Side-chain changes in a nanobody against an FkbM family methyltransferase

The target is an FkbM family methyltransferase from Phaeodactylibacter sp.

Target sequence: MLSEERPHRLQRIWGRLGANRAAFRRICRSNGIALAYSRQRDGLGVLREIFSSRVYANYFPFYEDAAIVDIGAHYGYFSIFASLNAGAEATIIAVEPSQHNYNVLRRNIQDSKVENAYPIRAAVSGQSGEADLFLGRHANHSLFREGMGPVETEKVRSLTLDSLLQEQDLEEVDFLKLDCEGAEYPILLEAGPALLDRITTISLEFHDLKRPDYTGLALARHLKAHGFVIAEFNHSPTVQNRNYGFMVATKALG

Starting nanobody, numbered sequentially rather than by an antibody scheme: EVQLVESGGGVVQPGGSLRLSCAASGFTLSMYKMYWYRQAAGIERELIASISAIGHINYVDSVKGRFTISRDNSENTMYLQMNSLRAEDTGLYYCAKHRRTRNPLNPRGLTSYHVWGQGTLVTVSS

Co-folded model of the target and the binder:
């Protein structure tokens, strides 16, 4: 049973079409950051979830040298939040496959004077190489065409999670955020036990797909089999969005 | 300036005990993952134990059950209690924290390096 006091992140995804730019700027000012406004992603709503409601603060590593990996970083709102909250010697790896979103991510990091967030232009998936990124209408870019209309594509290098960690010399990940429009499945289902042992907390947005075992419940089962406790699990409350939800999986202290 | 100073090494007989200290200055030790390494003659330094900011502790198999890592946040100091010492435990013991920087050989990547103390010598001999 969900607590009545727990914020329900999915209810805020509905968003505020026509959100007030002045309110967005006020939140940025009060946090000492400078971010590009995004109407396409309900930028004010997302900013409020992260900085006002602090939906990621449960299970967040509030210490100075945390290793944080943000896959599907978009404009970097979470990565910049992580920089402010984890300390100056934390390492935040912000991975974004879209060239446009990556350029905005870099600018937001620079304009917010964040020095410990490292933007990487790449897709993360089950295989390394090159991939086609299908460009969605509302900046919902995906490695999967499913559910998209006629779309443009762009080429981007692809990494496995293991390859990303090797490239960044990360032995362990304290907090892994996944918001990557279906890639969560090859990333997590194809990760071996040795890789999953190196991750303490996974916070992810999942999208139930029509493929077998590409559901949030299947992911939860997989992670439980590899030593994680499912601390939060929520599907979207709306009928239009019942195919996606949010999960937090974390390891028991050993 | 960040400094780590190890102490408590010495000569001890097999089966004996020692307690090493790692005093930190220039940072708050409890907010970082901290490490103990050791180096025997002719061998590279090896990680033996770690403690995370939230208290997750890991040991390598060769010391598990014999060594205990701990810290005292009021003294800004980490400890390594070493029991049931063996000749193979002889070596120079270092505490460390890790840092990351841009990898000069790969602009897309980072590389880790250590901030070390000076080390304290442990000799286990009859």

All structures and effects on binding described here come from computer prediction, not from experiment.

The first step is K97H, in the nanobody's CDR3, where the lysine forms a salt bridge with target E89. Predicted affinity is far lower, so the starting design remains the incumbent, the best so far. The variant cannot be placed reliably on the target. Histidine is shorter and mostly uncharged, and probably cannot sustain the bridge.

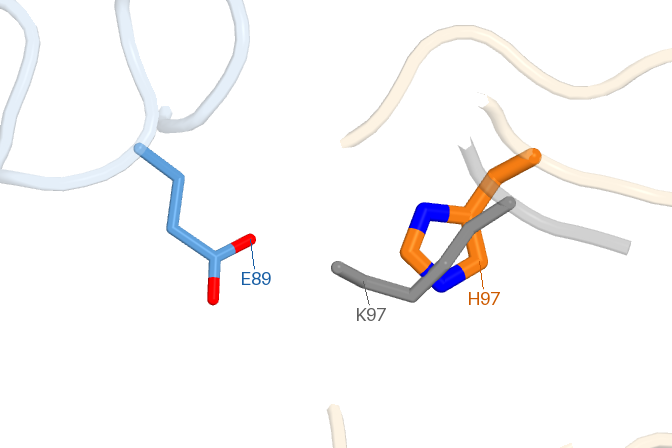
K97H beside target E89, with the old side chain gray, the new one orange and the target's residues blue. Each close-up shows one of several predicted models, with close polar atoms joined by dashes; the text follows the consensus of the predictions, so the two can differ.

Next, N106R replaces a CDR3 asparagine that only grazes target E167. The variant scores far below the incumbent. Its binding position is uncertain, and so slight a contact does not explain the loss; the asparagine may matter for the loop's shape.

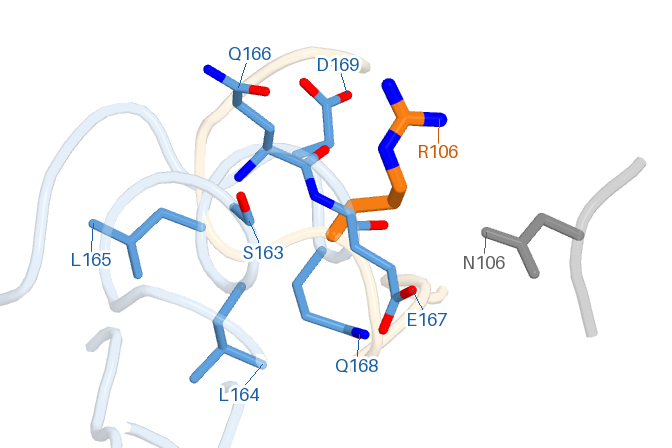
N106R laid onto the earlier design's pose, beside target residues S163 to D169.

K97L puts leucine in place of the lysine that pairs with target E89. Predicted affinity is much lower, and no dependable complex emerges. Both replacements give up the lysine's charge and reach, suggesting that these matter in the starting design.

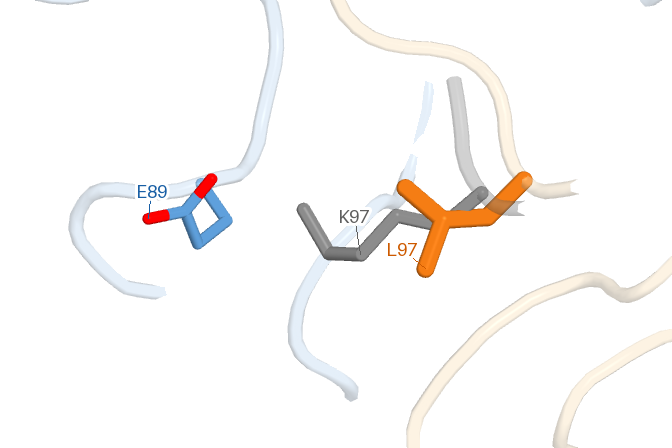
K97L and target E89.

The neighboring H98, which has no consistent contact with the target, is changed by H98K. This variant scores above the starting design and becomes the incumbent. K98 forms a salt bridge with target E171, a likely source of the gain, since a long, positive side chain suits an acidic loop. Elsewhere, binder R99 settles against target E89 and binder H56 leaves target L253.

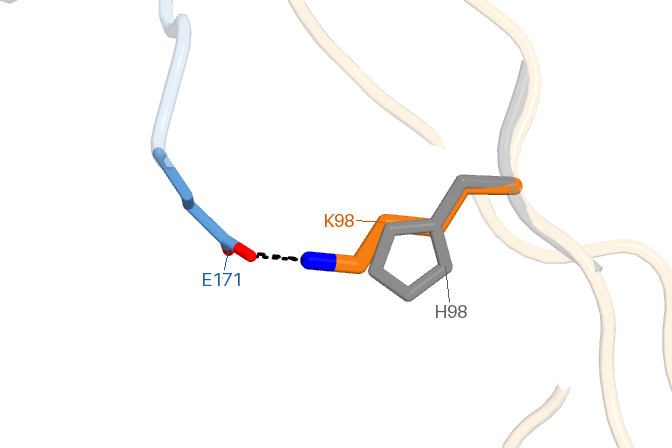
H98K and target E171.

In CDR2, A53M enlarges an alanine that rests against target Y63. Predicted affinity is lower, and the mutation is dropped. Methionine keeps that contact and also reaches target D65, where it may shield a carboxylate from water without offering a polar partner.

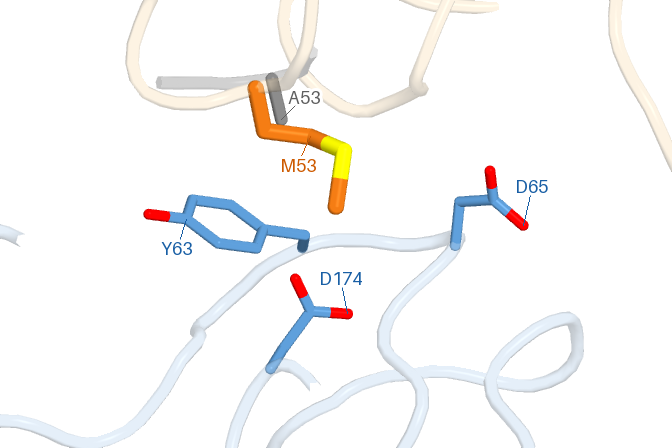
A53M with target Y63, D65 and D174.

A53D and I54R come together in the next step. Both original residues touch target Y63, and the isoleucine also touches target A252. The pair scores far below the incumbent. R54 gains a hydrogen bond to target T200, but D53 lies near target D65 and D174. Repulsion among these acids is a plausible cause, although the two mutations are not tested separately.

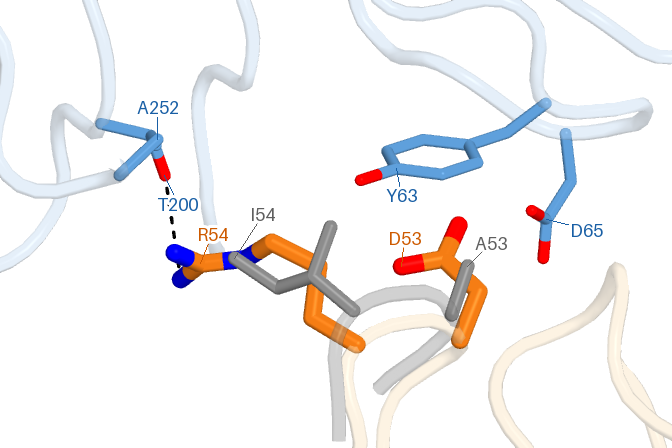
A53D and I54R with target Y63, D65, T200 and A252.

The same two residues beside target Y63 are then changed by A53K and I54V. Predicted affinity is higher, and both mutations join H98K in the incumbent. K53 still lies against Y63, forms salt bridges with target D65 and D174, and hydrogen-bonds to the D65 backbone, while V54 only brushes Y63. CDR1 adjusts too: binder T28 and Y32 bond to target E64, binder K33 pairs with target E171, and binder M31 and K33 lose backbone hydrogen bonds. Charge complementarity probably helps, but this step alone cannot apportion the credit.

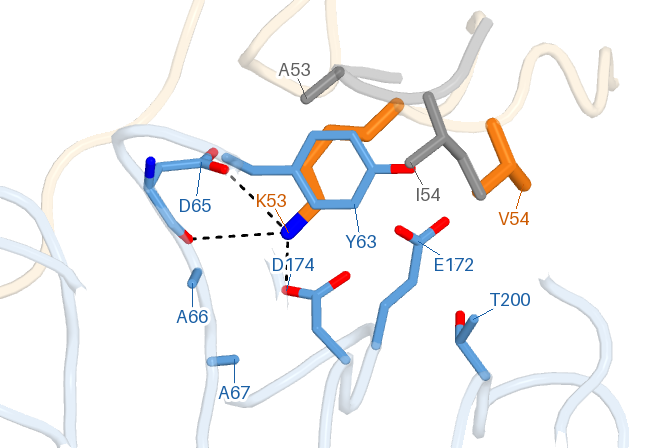
A53K and I54V among target residues including Y63, D65 and D174.

Back in CDR3, R100G is combined with S112D. The arginine lies against target T91 and L170, and the serine hydrogen-bonds to target D169. The result scores far below the incumbent, with no trustworthy placement. Glycine removes the packing and may loosen the loop, while aspartate brings one acid toward another; either could be responsible.

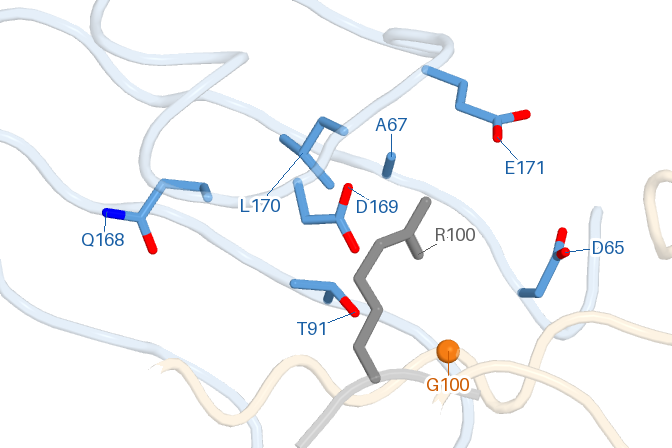
R100G laid onto the earlier design's pose, near target D65, T91 and L170.

T111A trims a CDR3 threonine in marginal contact with target D169. Predicted affinity is essentially unchanged, and the incumbent stays. Alanine touches D169 just as lightly, so the threonine's hydroxyl appears to contribute little.

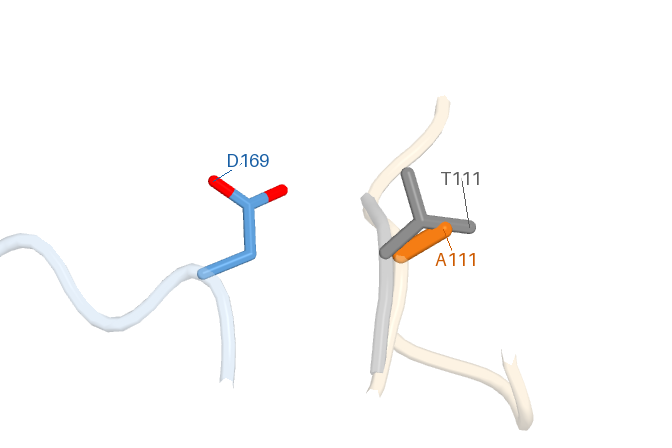
T111A and target D169.

K53A removes the lysine that bridges to target D65 and D174, leaving binder V54 in place. It scores below the incumbent. Alanine retains only the contact with target Y63, and the CDR1 contacts revert to their earlier pattern. This isolates the lysine's contribution and supports it as the source of the gain from A53K with I54V.

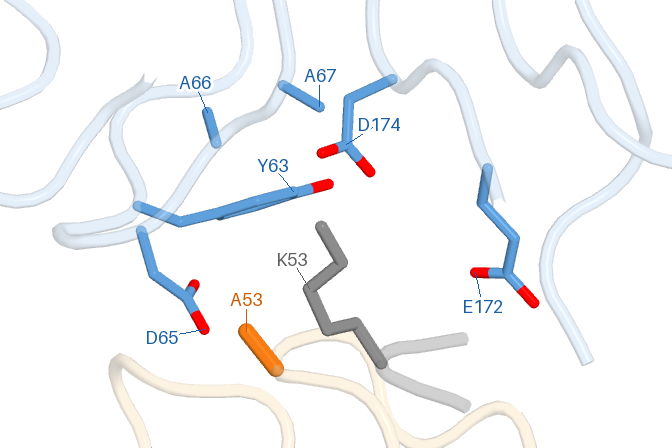
K53A among target residues including Y63, D65 and D174.

In CDR1, Y32S replaces a tyrosine that lies across target E64 and D65 and hydrogen-bonds to E64. The variant has lower predicted affinity. Serine hardly reaches either residue, and binder K33 and Y35 lose their links to target E171. The ring probably both supplies contact surface and helps position its neighbors.

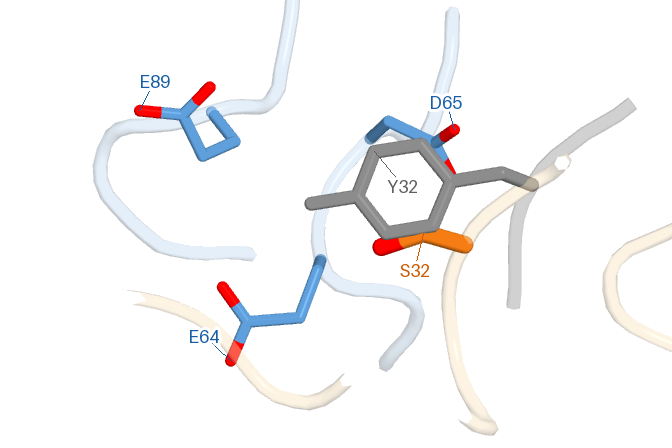
Y32S with target E64, D65 and E89.

The next step pairs that same Y32S with R100M, altering the arginine beside target T91 and L170. This combination scores below the incumbent, as Y32S does alone. S32 again makes only faint contact, M100 rests on target T91 and D169, and binder L110 loses a backbone bond to target E167. Losing the tyrosine could account for the result, leaving the methionine's effect unclear.

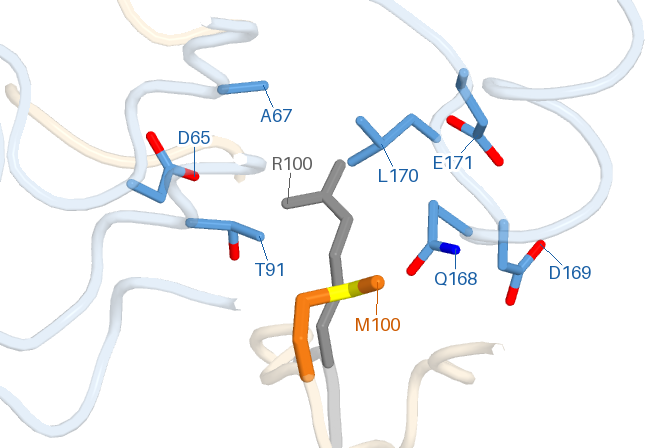
R100M among target residues including T91, D169 and L170.

N106P and L110I both alter CDR3. The asparagine skims target E167, while the leucine nestles against target Y118 and Q168 and makes backbone hydrogen bonds with E167 and Q168. Predicted affinity is far lower, and the model finds no convincing arrangement. Proline restricts the backbone and isoleucine branches close to it, so either might distort the loop.

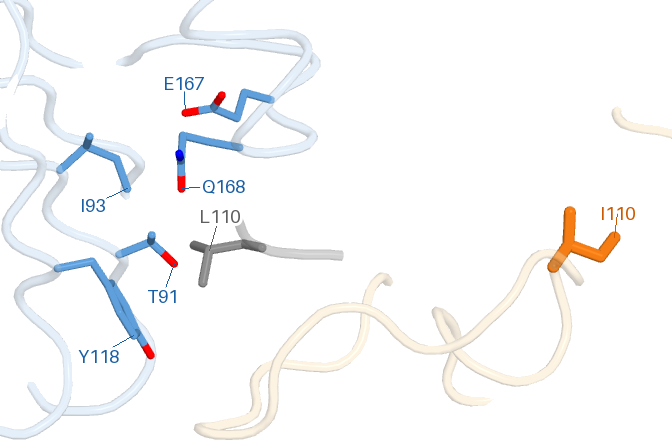
L110I laid onto the earlier design's pose, near target Y118, E167 and Q168.

M31S shortens a CDR1 methionine that leans on target Y63 and E64. The variant scores above the incumbent and replaces it. Serine keeps both contacts, hydrogen-bonds to the E64 backbone and pairs its own backbone with that of target D65, although binder K53 no longer packs against D65. A small polar residue seems to let the two main chains fit together better.

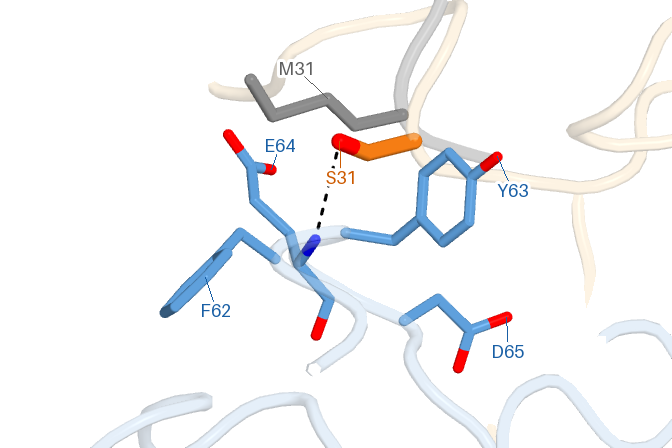
M31S with target F62, Y63, E64 and D65.

S31G with S112D changes two serines, the first bonded to target E64 and D65, the second to target D169. Predicted affinity is much lower. G31 makes backbone bonds with E64 and D65 but loses the serine's packing, binder T28 and Y32 lose their bonds to E64, and Y32 gains contact with target E89. D112 sits close to the like charge of D169. Repulsion and lost packing may both contribute.

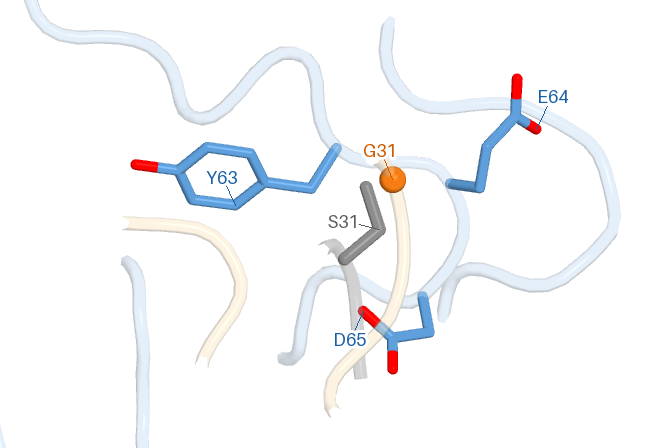
S31G with target Y63, E64 and D65.

K53G deletes the side chain that touches target Y63, bonds to the D65 backbone and pairs with D174. It scores far below the incumbent. The nanobody shifts, leaving glycine scarcely in contact with Y63. Binder K33 takes over the bridge to D174, while binder S31 loses its packing against Y63 and binder T28 its bonds to target E64. The lysine evidently offers more than a charge, and may help hold the nanobody's orientation.

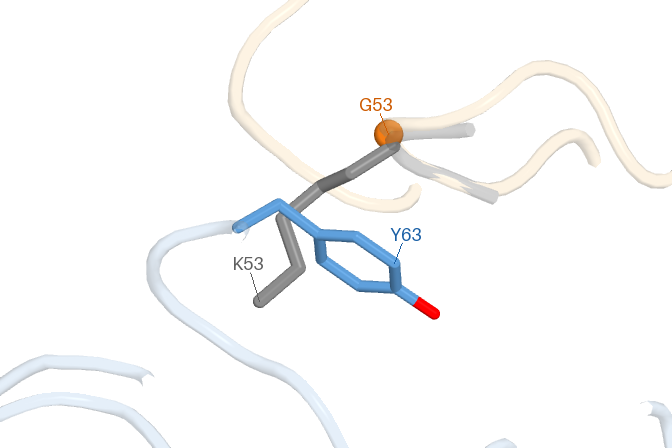
K53G and target Y63, with the old binder laid onto the new pose.

The best design of the series carries M31S, A53K, I54V and H98K. Its predicted affinity is far higher than that of the start, and its interface is modelled with confidence.

Final sequence: EVQLVESGGGVVQPGGSLRLSCAASGFTLSSYKMYWYRQAAGIERELIASISKVGHINYVDSVKGRFTISRDNSENTMYLQMNSLRAEDTGLYYCAKKRRTRNPLNPRGLTSYHVWGQGTLVTVSS

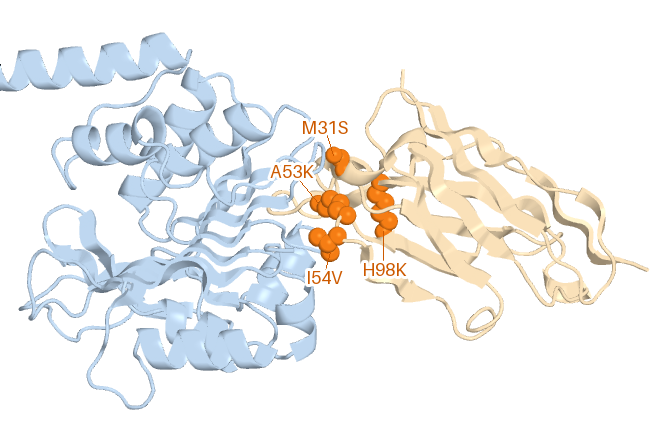
The whole final complex, with the target pale blue, the binder pale orange and side chains that differ from the start as orange spheres.

Against this largely acidic site, the predictions favor well-placed lysines: at binder position 53, facing target D65 and D174, and at 98, facing target E171. Along target Y63 to D65, they favor a small hydrogen-bonding serine at binder position 31 and a large aromatic tyrosine at 32. Binder R100, L110 and S112 carry contacts around target T91, Y118 and E167 to L170, and appear worth keeping, though they are changed only in paired mutations. Binder T111 tolerates alanine.

The predictions also favor retaining binder K97 and N106, although neither has a prominent contact in the final complex. They argue against glycine, alanine or methionine at 53 and, less certainly, against aspartate at 53 or 112, where it faces the target's own acids. Added positive charge is not enough in itself, as N106R shows; it is favored where the side chain can reach an acidic partner.